A tryptophan on a β-strand, with helices nearby, was the landmark of this site on p53 and DNA damage-regulated protein 1 from Mucoromycota. The binder was a nanobody.

Target: MDILPVLEERERIADEILTDKLAIVDYDRKRNSNREALNKLKKELKNESKVWINLGDMFIRMEKDKVQTLVNKDQQHLDSEISKLHENMKEKSTRLEQIEKGNIERMGGFNLKPIEAKDIYNITRMK

Starting nanobody: QVQLQESGGGLVQPGSSLRLSCAASGFFFAYADMHWVRQAPGKGPEWVSIISGRGGHTNYATSVKGRFSISRDNPSKTLYLQMNSLRPEDSAVYYCARDLGFQVVEPGEPEGLEYRGQGTQVTVSS

In silico complex, binder last:
């Protein structure tokens, strides 16, 4: 087997894991921003019917109950997306372990002990 | 650099349909929730719709619900707004915006847009 395609597949998977980690960090930051918004709507702005929202690009005035609905739905969405990314990273880490196990067998080793995630981490600098 | 370019607006009759496009670059489009916002002359910006980065979650302003449909094509980094049954009150400049997280601010003056495009003009008149 040509080793170059195996090395390229390993690097591709490692890059995908890094991208998933960066997405999780961004989604967690948005969850924290949303939590702060919900707290303000419940406490500091509890008597307001309309509020100002910063969406990053634009300030918009919206009805408070609509904002609460949007932010609560966004929180459920972000929780679901973070869970999916964690599952994807777990599957990709397992795929890297399988690739490394195949390399050991091809190189003449008959030791069938599974490669642990920590061993993959030392090779790819990922967990 | 984040860039957003809206297109597809025009002058149409009431009851017509239009499809707006927003070409995006400079960020991870597929992971970014996106909004449509519109601004009519002499009025403040009005939120229209949101779509999640993977397209599974959408929501709409009451004024457009049932008439407008937001969608995206992540491979082409393009956001869409299908506008049906257009009314004169839908006349506005339409902007797409990247969602950076909801922030509720105290009553006060709005700050200027960050990373917005030029928008696309929609005019509905007989």
């Amino acid at each position: 087997m040509d080793i170059l395609p195996v090395l390229e597949e390993r690097e591709r998977i490692a890059d995908e894991i890094l991208t998933d980690k960066l997405a999780i960090v961004d989604y967690d930051r948005k969850r924290n921003s949303n939590r702060e918004a919900l707290n303000k709507l419940k406490k500091e702005l509890k008597n307001e019917s309309k509020v100002w929202i910063n969406l990053g690009d634009m300030f918009i005035r919206m009805e408070k109950d609509k904002v609460q609905t949007l932010v609560n739905k966004d929180q459920q969405h972000l929780d679901s997306e973070i869970s999916k990314l964690h599952e994807n990273m777990k599957e990709k880490s397992t795929r890297l372990e399988q690739i490394e196990k195949g390399n050991i067998e091809r190189m003449g080793g008959f030791n069938l002990k599974p490669i642990e995630a920590k061993d993959i981490y030392n090779i790819t600098r990922m967990k | 650099q984040v860039q957003l370019q809206e297109s597809g607006g025009g002058l149409v009759q009431p009851g017509s349909s239009l499809r707006l496009s927003c070409a995006a670059s400079g960020f991870f489009f597929a992971y970014a929730d996106m909004h449509w916002v519109r601004q009519a002359p002499g009025k403040g910006p009005e939120w229209v719709s949101i779509i999640s980065g993977r397209g599974g979650h959408t929501n709409y302003a009451t004024s457009v619900k049932g008439r407008f449909s937001i969608s995206r094509d992540n491979p082409s980094k393009t956001l869409y707004l299908q506008m049906n049954s257009l009314r004169p009150e839908d006349s506005a400049v339409y902007y797409c915006a990247r969602d950076l997280g909801f922030q509720v601010v105290e009553p006060g003056e709005p700050e200027g847009l960050e990373y917005r495009g030029q928008g696309t003009q929609v005019t509905v008149s007989s």

All structures and binding effects described here were inferred by computation, not observed. Residues are numbered sequentially along each chain, not by an antibody scheme.

At the start, the nanobody's CDR3 loop paired its backbone with target Trp52 and Asn54. Its framework covered target Met58, Ile60 and Met62, while CDR1 and CDR2 met the helices.

The first design combined Glu106Arg and Pro107Lys in CDR3, and the modelled interaction held steady. Arginine removed a negative charge near target Glu44 but only grazed that residue. Lysine leaned against target Trp52, while binder Leu113 lost target Met58. Neither swap was kept.

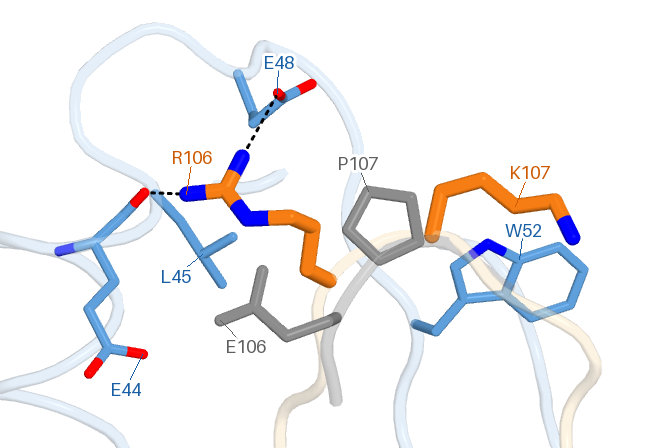
Glu106Arg and Pro107Lys near target Glu44 and Trp52, with old side chains gray, new ones orange and target residues blue. These views use one predicted model apiece and draw its polar contacts as dashes; the text goes by what most predictions agree on, which may be fewer bonds.

With Ala97Tyr and Phe102Asn, the modelled interaction got weaker, and the pair was dropped. In CDR3, Phe102 had nestled against target Leu55, Leu70, Val71 and Asp74, whereas asparagine made only a backbone hydrogen bond to target Asn54. The tyrosine added contact with target Met58, and the binder shifted. Lost hydrophobic contact and added bulk were both plausible causes.

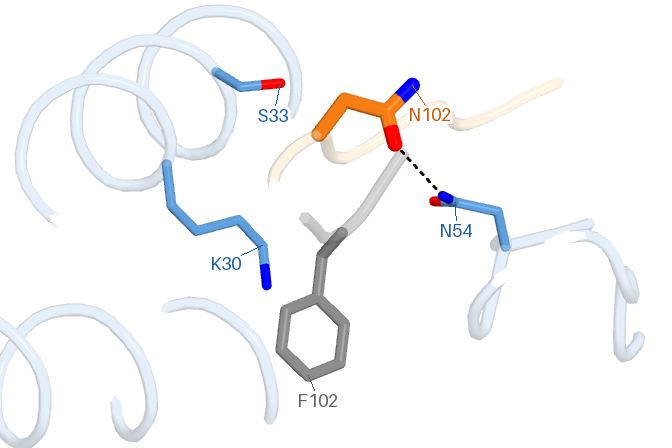
Phe102Asn near target Lys30, Ser33 and Asn54, with the old binder overlaid on the new pose.

Asp99Ser and Pro110Val, both in CDR3, left the modelled interaction essentially unchanged and were set aside. Serine traded a salt bridge with target Lys30 for a backbone hydrogen bond, but also removed a like charge near target Asp74, so the effects may have cancelled. Valine retained proline's contacts with target Trp52 and Phe59.

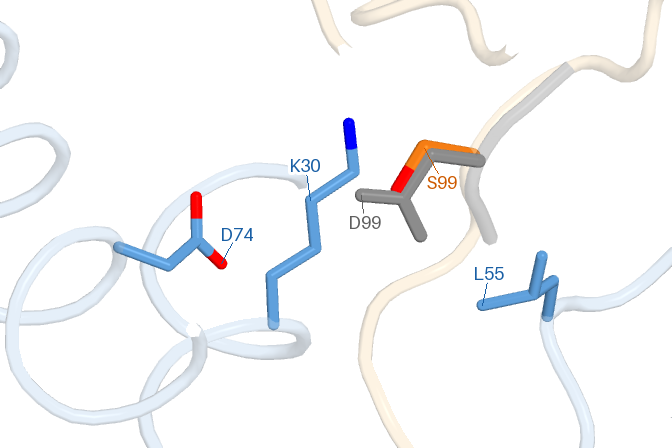
Asp99Ser beside target Lys30, Leu55 and Asp74.

Pairing Asp33Gly in CDR1 with Phe102Leu made no appreciable difference to the modelled interaction, so the starting sequence stayed. Glycine removed another negative charge near target Asp74, and leucine found target Ile53 and Val71. Unlike asparagine, leucine preserved nonpolar contact, suggesting that hydrophobicity mattered more here than an aromatic ring.

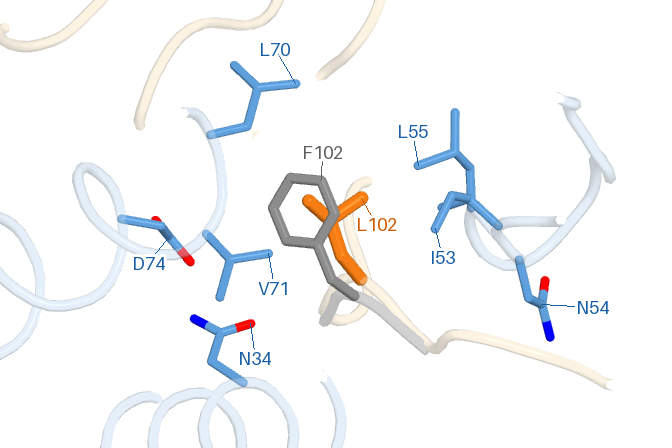
Phe102Leu among target Ile53, Leu55, Leu70 and Val71.

Val104Tyr and Val105Trp made the modelled interaction much weaker and were discarded. In CDR3, Val104 had sat among target Ala37, Leu41, Leu45, Val51 and Ile53, while Val105 paired with the backbone of target Trp52. Valine suits strands and tight spaces, and large rings may not have fitted. The binder could not be placed reliably, leaving its new contacts unknown.

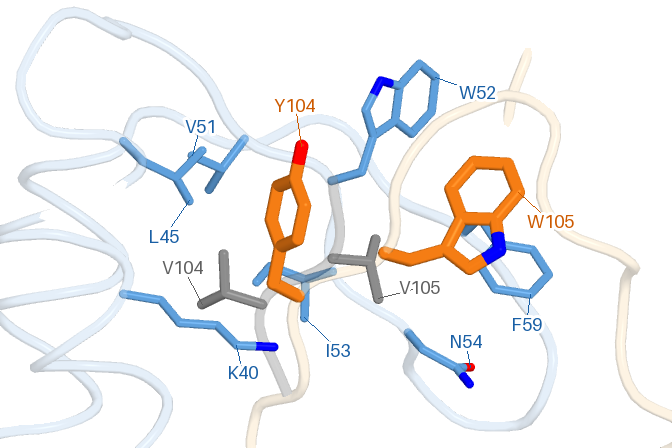
Val104Tyr and Val105Trp with target Val51, Trp52, Ile53 and Phe59.

The next design carried Arg54Asn in CDR2 and Arg98Val in CDR3, with little effect on the modelled interaction. Asparagine replaced a salt bridge to target Glu81 with a hydrogen bond. Valine lost a backbone hydrogen bond to target Asp57, which gained a possibly compensating salt bridge with binder Arg116. Neither swap went forward.

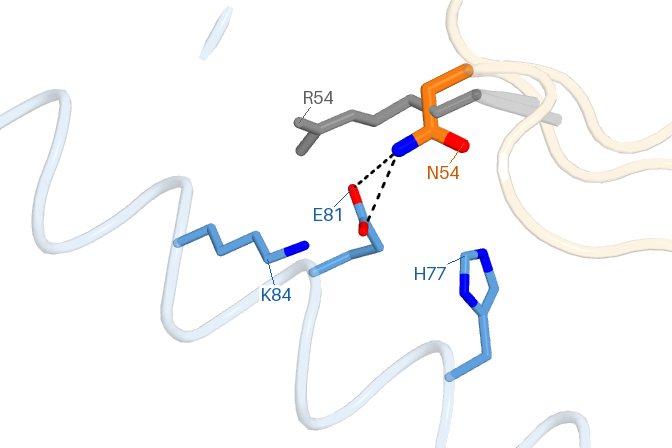
Arg54Asn near target His77, Glu81 and Lys84.

After Tyr31Lys in CDR1 and Gly108Glu in CDR3, the modelled interaction was comparable, and the pair was not adopted. Tyrosine had lain along target Thr19, Ala23 and Tyr27; lysine instead formed a salt bridge with target Asp26, perhaps an even exchange. The glutamate found no lasting partner.

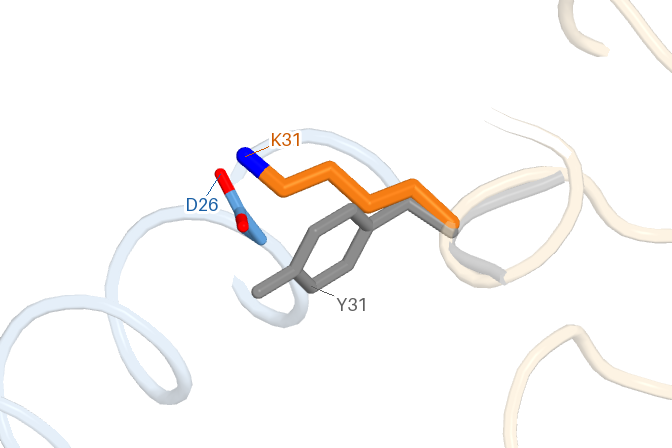
Tyr31Lys and target Asp26, with the old binder overlaid on the new pose.

Tyr31Glu with Gln103Leu weakened the modelled interaction sharply and was rejected. No dependable structure of the complex emerged. In CDR3, Gln103 had hydrogen-bonded to target Asn54 through both backbone and side chain, and leucine has no polar group for the latter. Glutamate might also have been repelled by target Asp26.

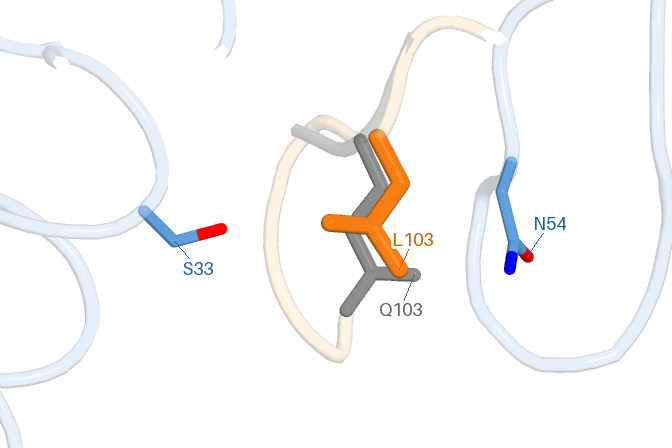
Gln103Leu with target Ser33 and Asn54.

Arg54Thr and Pro110Val left the modelled interaction level. The shorter threonine gave up the salt bridge to target Glu81, again suggesting that this bridge was dispensable, and valine touched target Phe59 but no longer Trp52. The starting nanobody remained the best design so far.

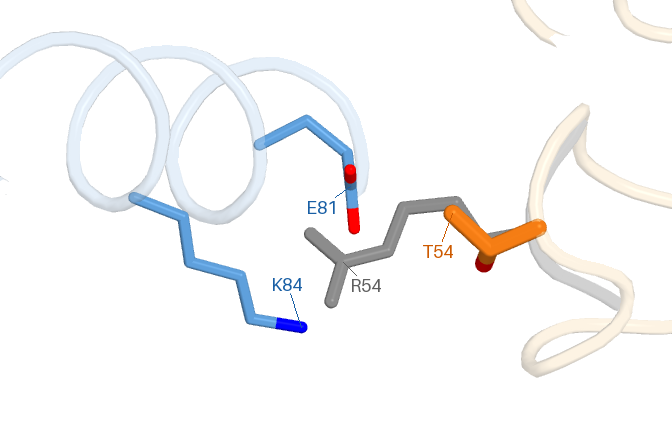
Arg54Thr near target Glu81 and Lys84.

When Asp99Ser was paired with Leu100Phe, the modelled interaction got stronger, giving a new best design so far. Serine exchanged the salt bridge to target Lys30 for contact with target Leu55. Leucine's contacts with target Arg29 and Gly56 gave way to a phenylalanine that only brushed target Lys30 and Ser33. These contacts did not explain the gain, though serine's earlier neutral showing hinted at phenylalanine or the combination.

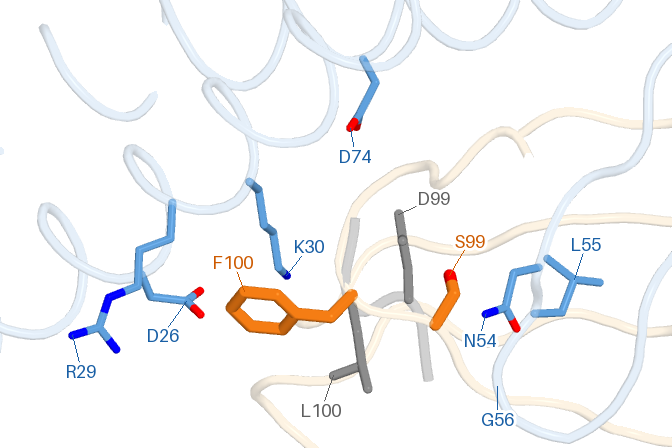
Leu100Phe and Asp99Ser near target Arg29, Lys30, Leu55 and Gly56.

On that background, Arg54Ala and the reversal Phe100Leu made the modelled interaction far weaker, and both were abandoned. The arginine had by now been hydrogen-bonding to target Tyr27, whereas alanine made no consistent contact. Leucine regained target Gly56 and formed a backbone hydrogen bond with target Leu55. The result fitted a preference for phenylalanine, but alanine's share could not be separated.

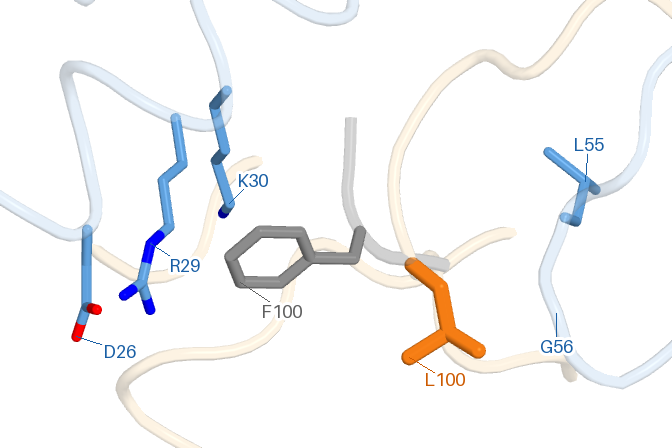
Phe100Leu beside target Asp26, Arg29, Lys30, Leu55 and Gly56.

Tyr31Trp and Gly101Thr also produced a much weaker modelled interaction and were not kept. Tryptophan reached target Thr19 and Leu22 but lost the backbone hydrogen bond that tyrosine now made to target Lys30. In CDR3, threonine pressed against target Ser33, and neighbouring binder Phe102 lost its backbone hydrogen bond to target Asn34. The loop may have needed glycine's small size or flexibility.

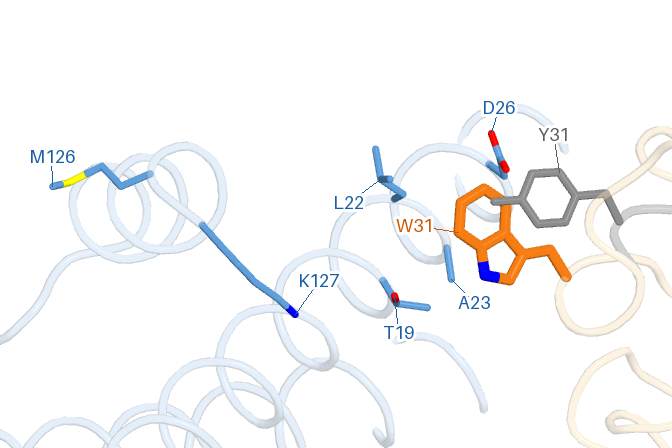
Tyr31Trp near target Thr19, Leu22, Ala23 and Asp26.

Combining Tyr31Lys with Val104Tyr greatly weakened the modelled interaction, so the best design so far stood. Lysine again bridged to target Asp26, while the new tyrosine lost valine's hydrophobic pocket and merely skimmed target Lys40, Trp52 and Ile53. Lysine had been tolerated earlier and both designs with Val104Tyr fared badly, making an oversized ring the likelier cause.

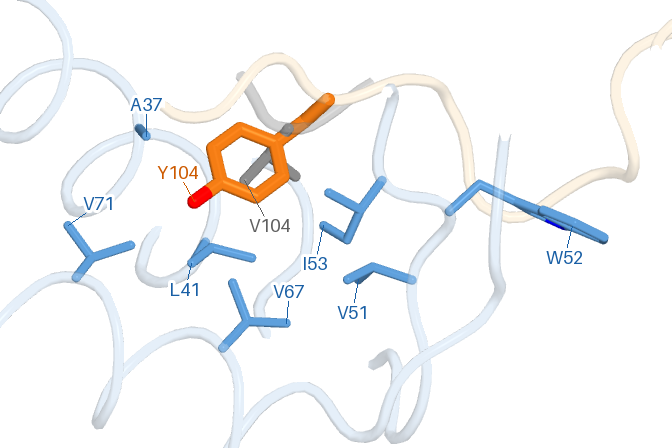
Val104Tyr with target Ala37, Leu41, Val51 and Ile53.

His57Lys in CDR2 and Glu111Asn in CDR3 gave a weaker modelled interaction and were dropped. Histidine had rested against target Lys73, Asp74 and His77 and hydrogen-bonded to the aspartate; lysine retained only target His77. Binder position 111 had no stable contact either way, so the loss probably came from replacing histidine.

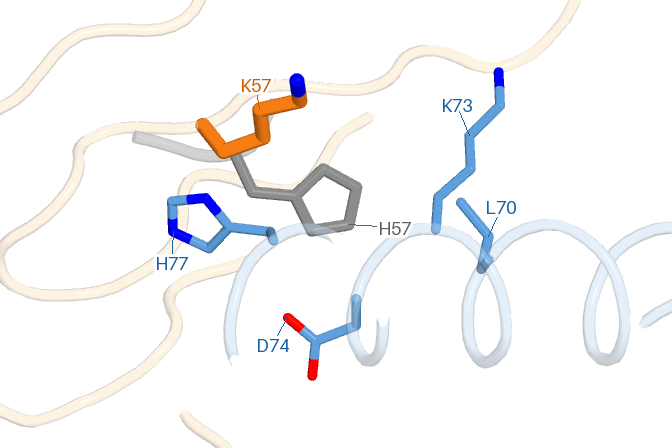
His57Lys beside target Lys73, Asp74 and His77.

Two CDR1 swaps, Tyr31Ile and Ala32Phe, strengthened the modelled interaction and joined the best design so far. Isoleucine kept the backbone hydrogen bond to target Lys30, and neither residue at binder position 32 engaged the target consistently. The contacts offered no explanation, although a change in loop shape was possible.

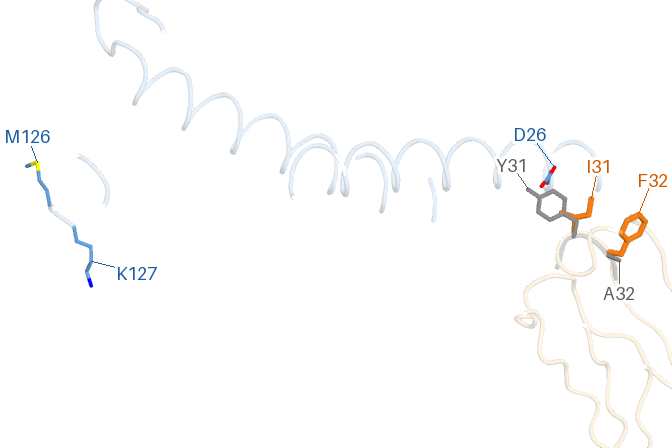
Tyr31Ile and Ala32Phe with target Asp26, Met126 and Lys127.

With His35Val in CDR1 and Glu106Tyr, the modelled interaction became much weaker, and neither was retained. Tyrosine lay against target Glu44 and Leu45 but sacrificed a salt bridge that glutamate had acquired with target Lys40. Valine still touched target Leu55, yet binder framework residues Trp47 and Tyr60 lost target Lys66. Either swap could have been responsible.

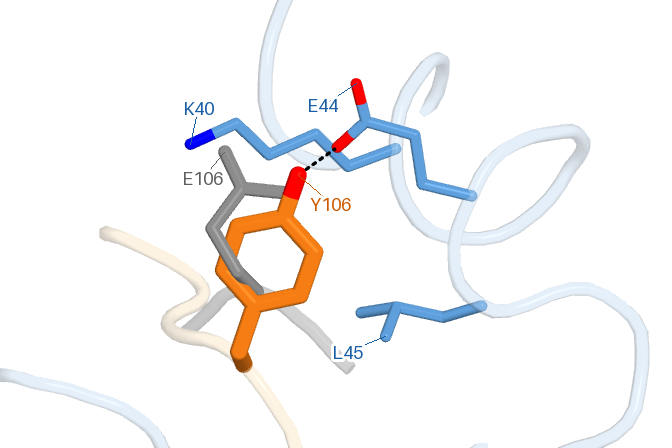
Glu106Tyr near target Lys40, Glu44 and Leu45.

Arg54Thr together with Pro110Ala made the modelled interaction stronger, and both were kept. The arginine by then only grazed target Tyr27, whereas threonine hydrogen-bonded to target His77, and binder His57 regained its bond to target Asp74. Alanine kept target Trp52 but lost Phe59, and binder Glu106 lost its salt bridge. A short polar side chain may have seated CDR2 better, but Arg54Thr had been neutral alongside Pro110Val, so alanine or the intervening swaps probably mattered too.

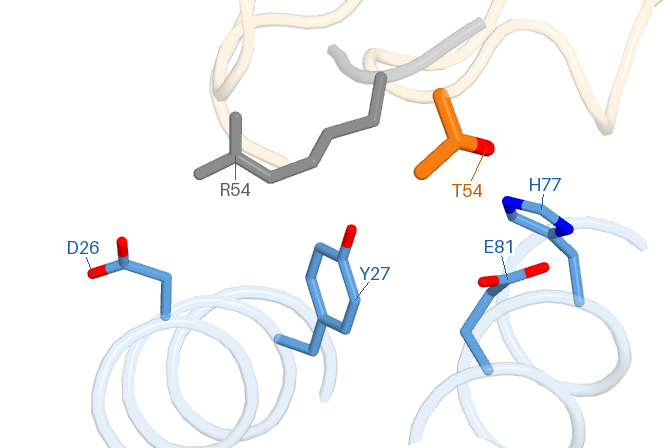
Arg54Thr with target Tyr27, His77 and Glu81.

That design was the best overall, with a modelled interaction far stronger than at the start. It carried Tyr31Ile, Ala32Phe, Arg54Thr, Asp99Ser, Leu100Phe and Pro110Ala.

Final nanobody: QVQLQESGGGLVQPGSSLRLSCAASGFFFAIFDMHWVRQAPGKGPEWVSIISGTGGHTNYATSVKGRFSISRDNPSKTLYLQMNSLRPEDSAVYYCARSFGFQVVEPGEAEGLEYRGQGTQVTVSS

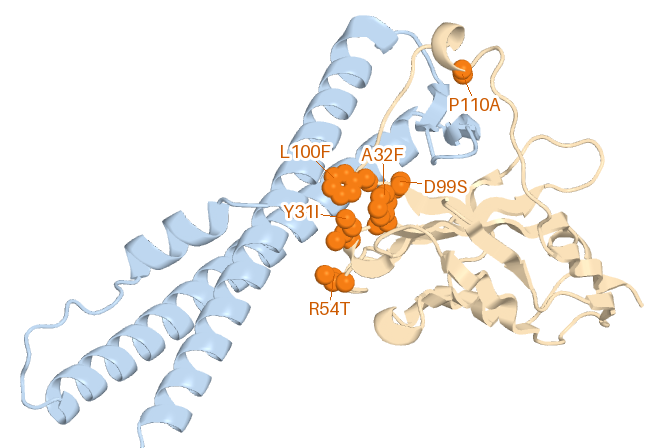
The final complex, with the target pale blue, the binder pale orange and side chains that differ from the start as orange spheres.

The predictions favored a binder whose Gln103 and Val105 paired with the strand bearing target Trp52 and Asn54. Alongside them, they favored a compact hydrophobic side chain at binder position 104 and phenylalanine or leucine at 102. Binder Val37 and Trp47, never varied, covered the nonpolar patch around target Ile60.

Against the helices, the favored binder had His57 and Thr54 hydrogen-bonding to target Asp74 and His77, and Ser99 beside Phe100, which ultimately lay against target Asp26, Arg29 and Lys30. Binder Ile31 with Phe32, and Ala110 with Thr54, were supported only as pairs.

The predictions argued against tyrosine at binder position 104 and, less firmly, asparagine at 102, leucine at 103, threonine at 101 and lysine at 57. Replacing binder His35 and Glu106 with valine and tyrosine was also costly, and designs that relieved like-charge neighbours brought no reliable predicted gain.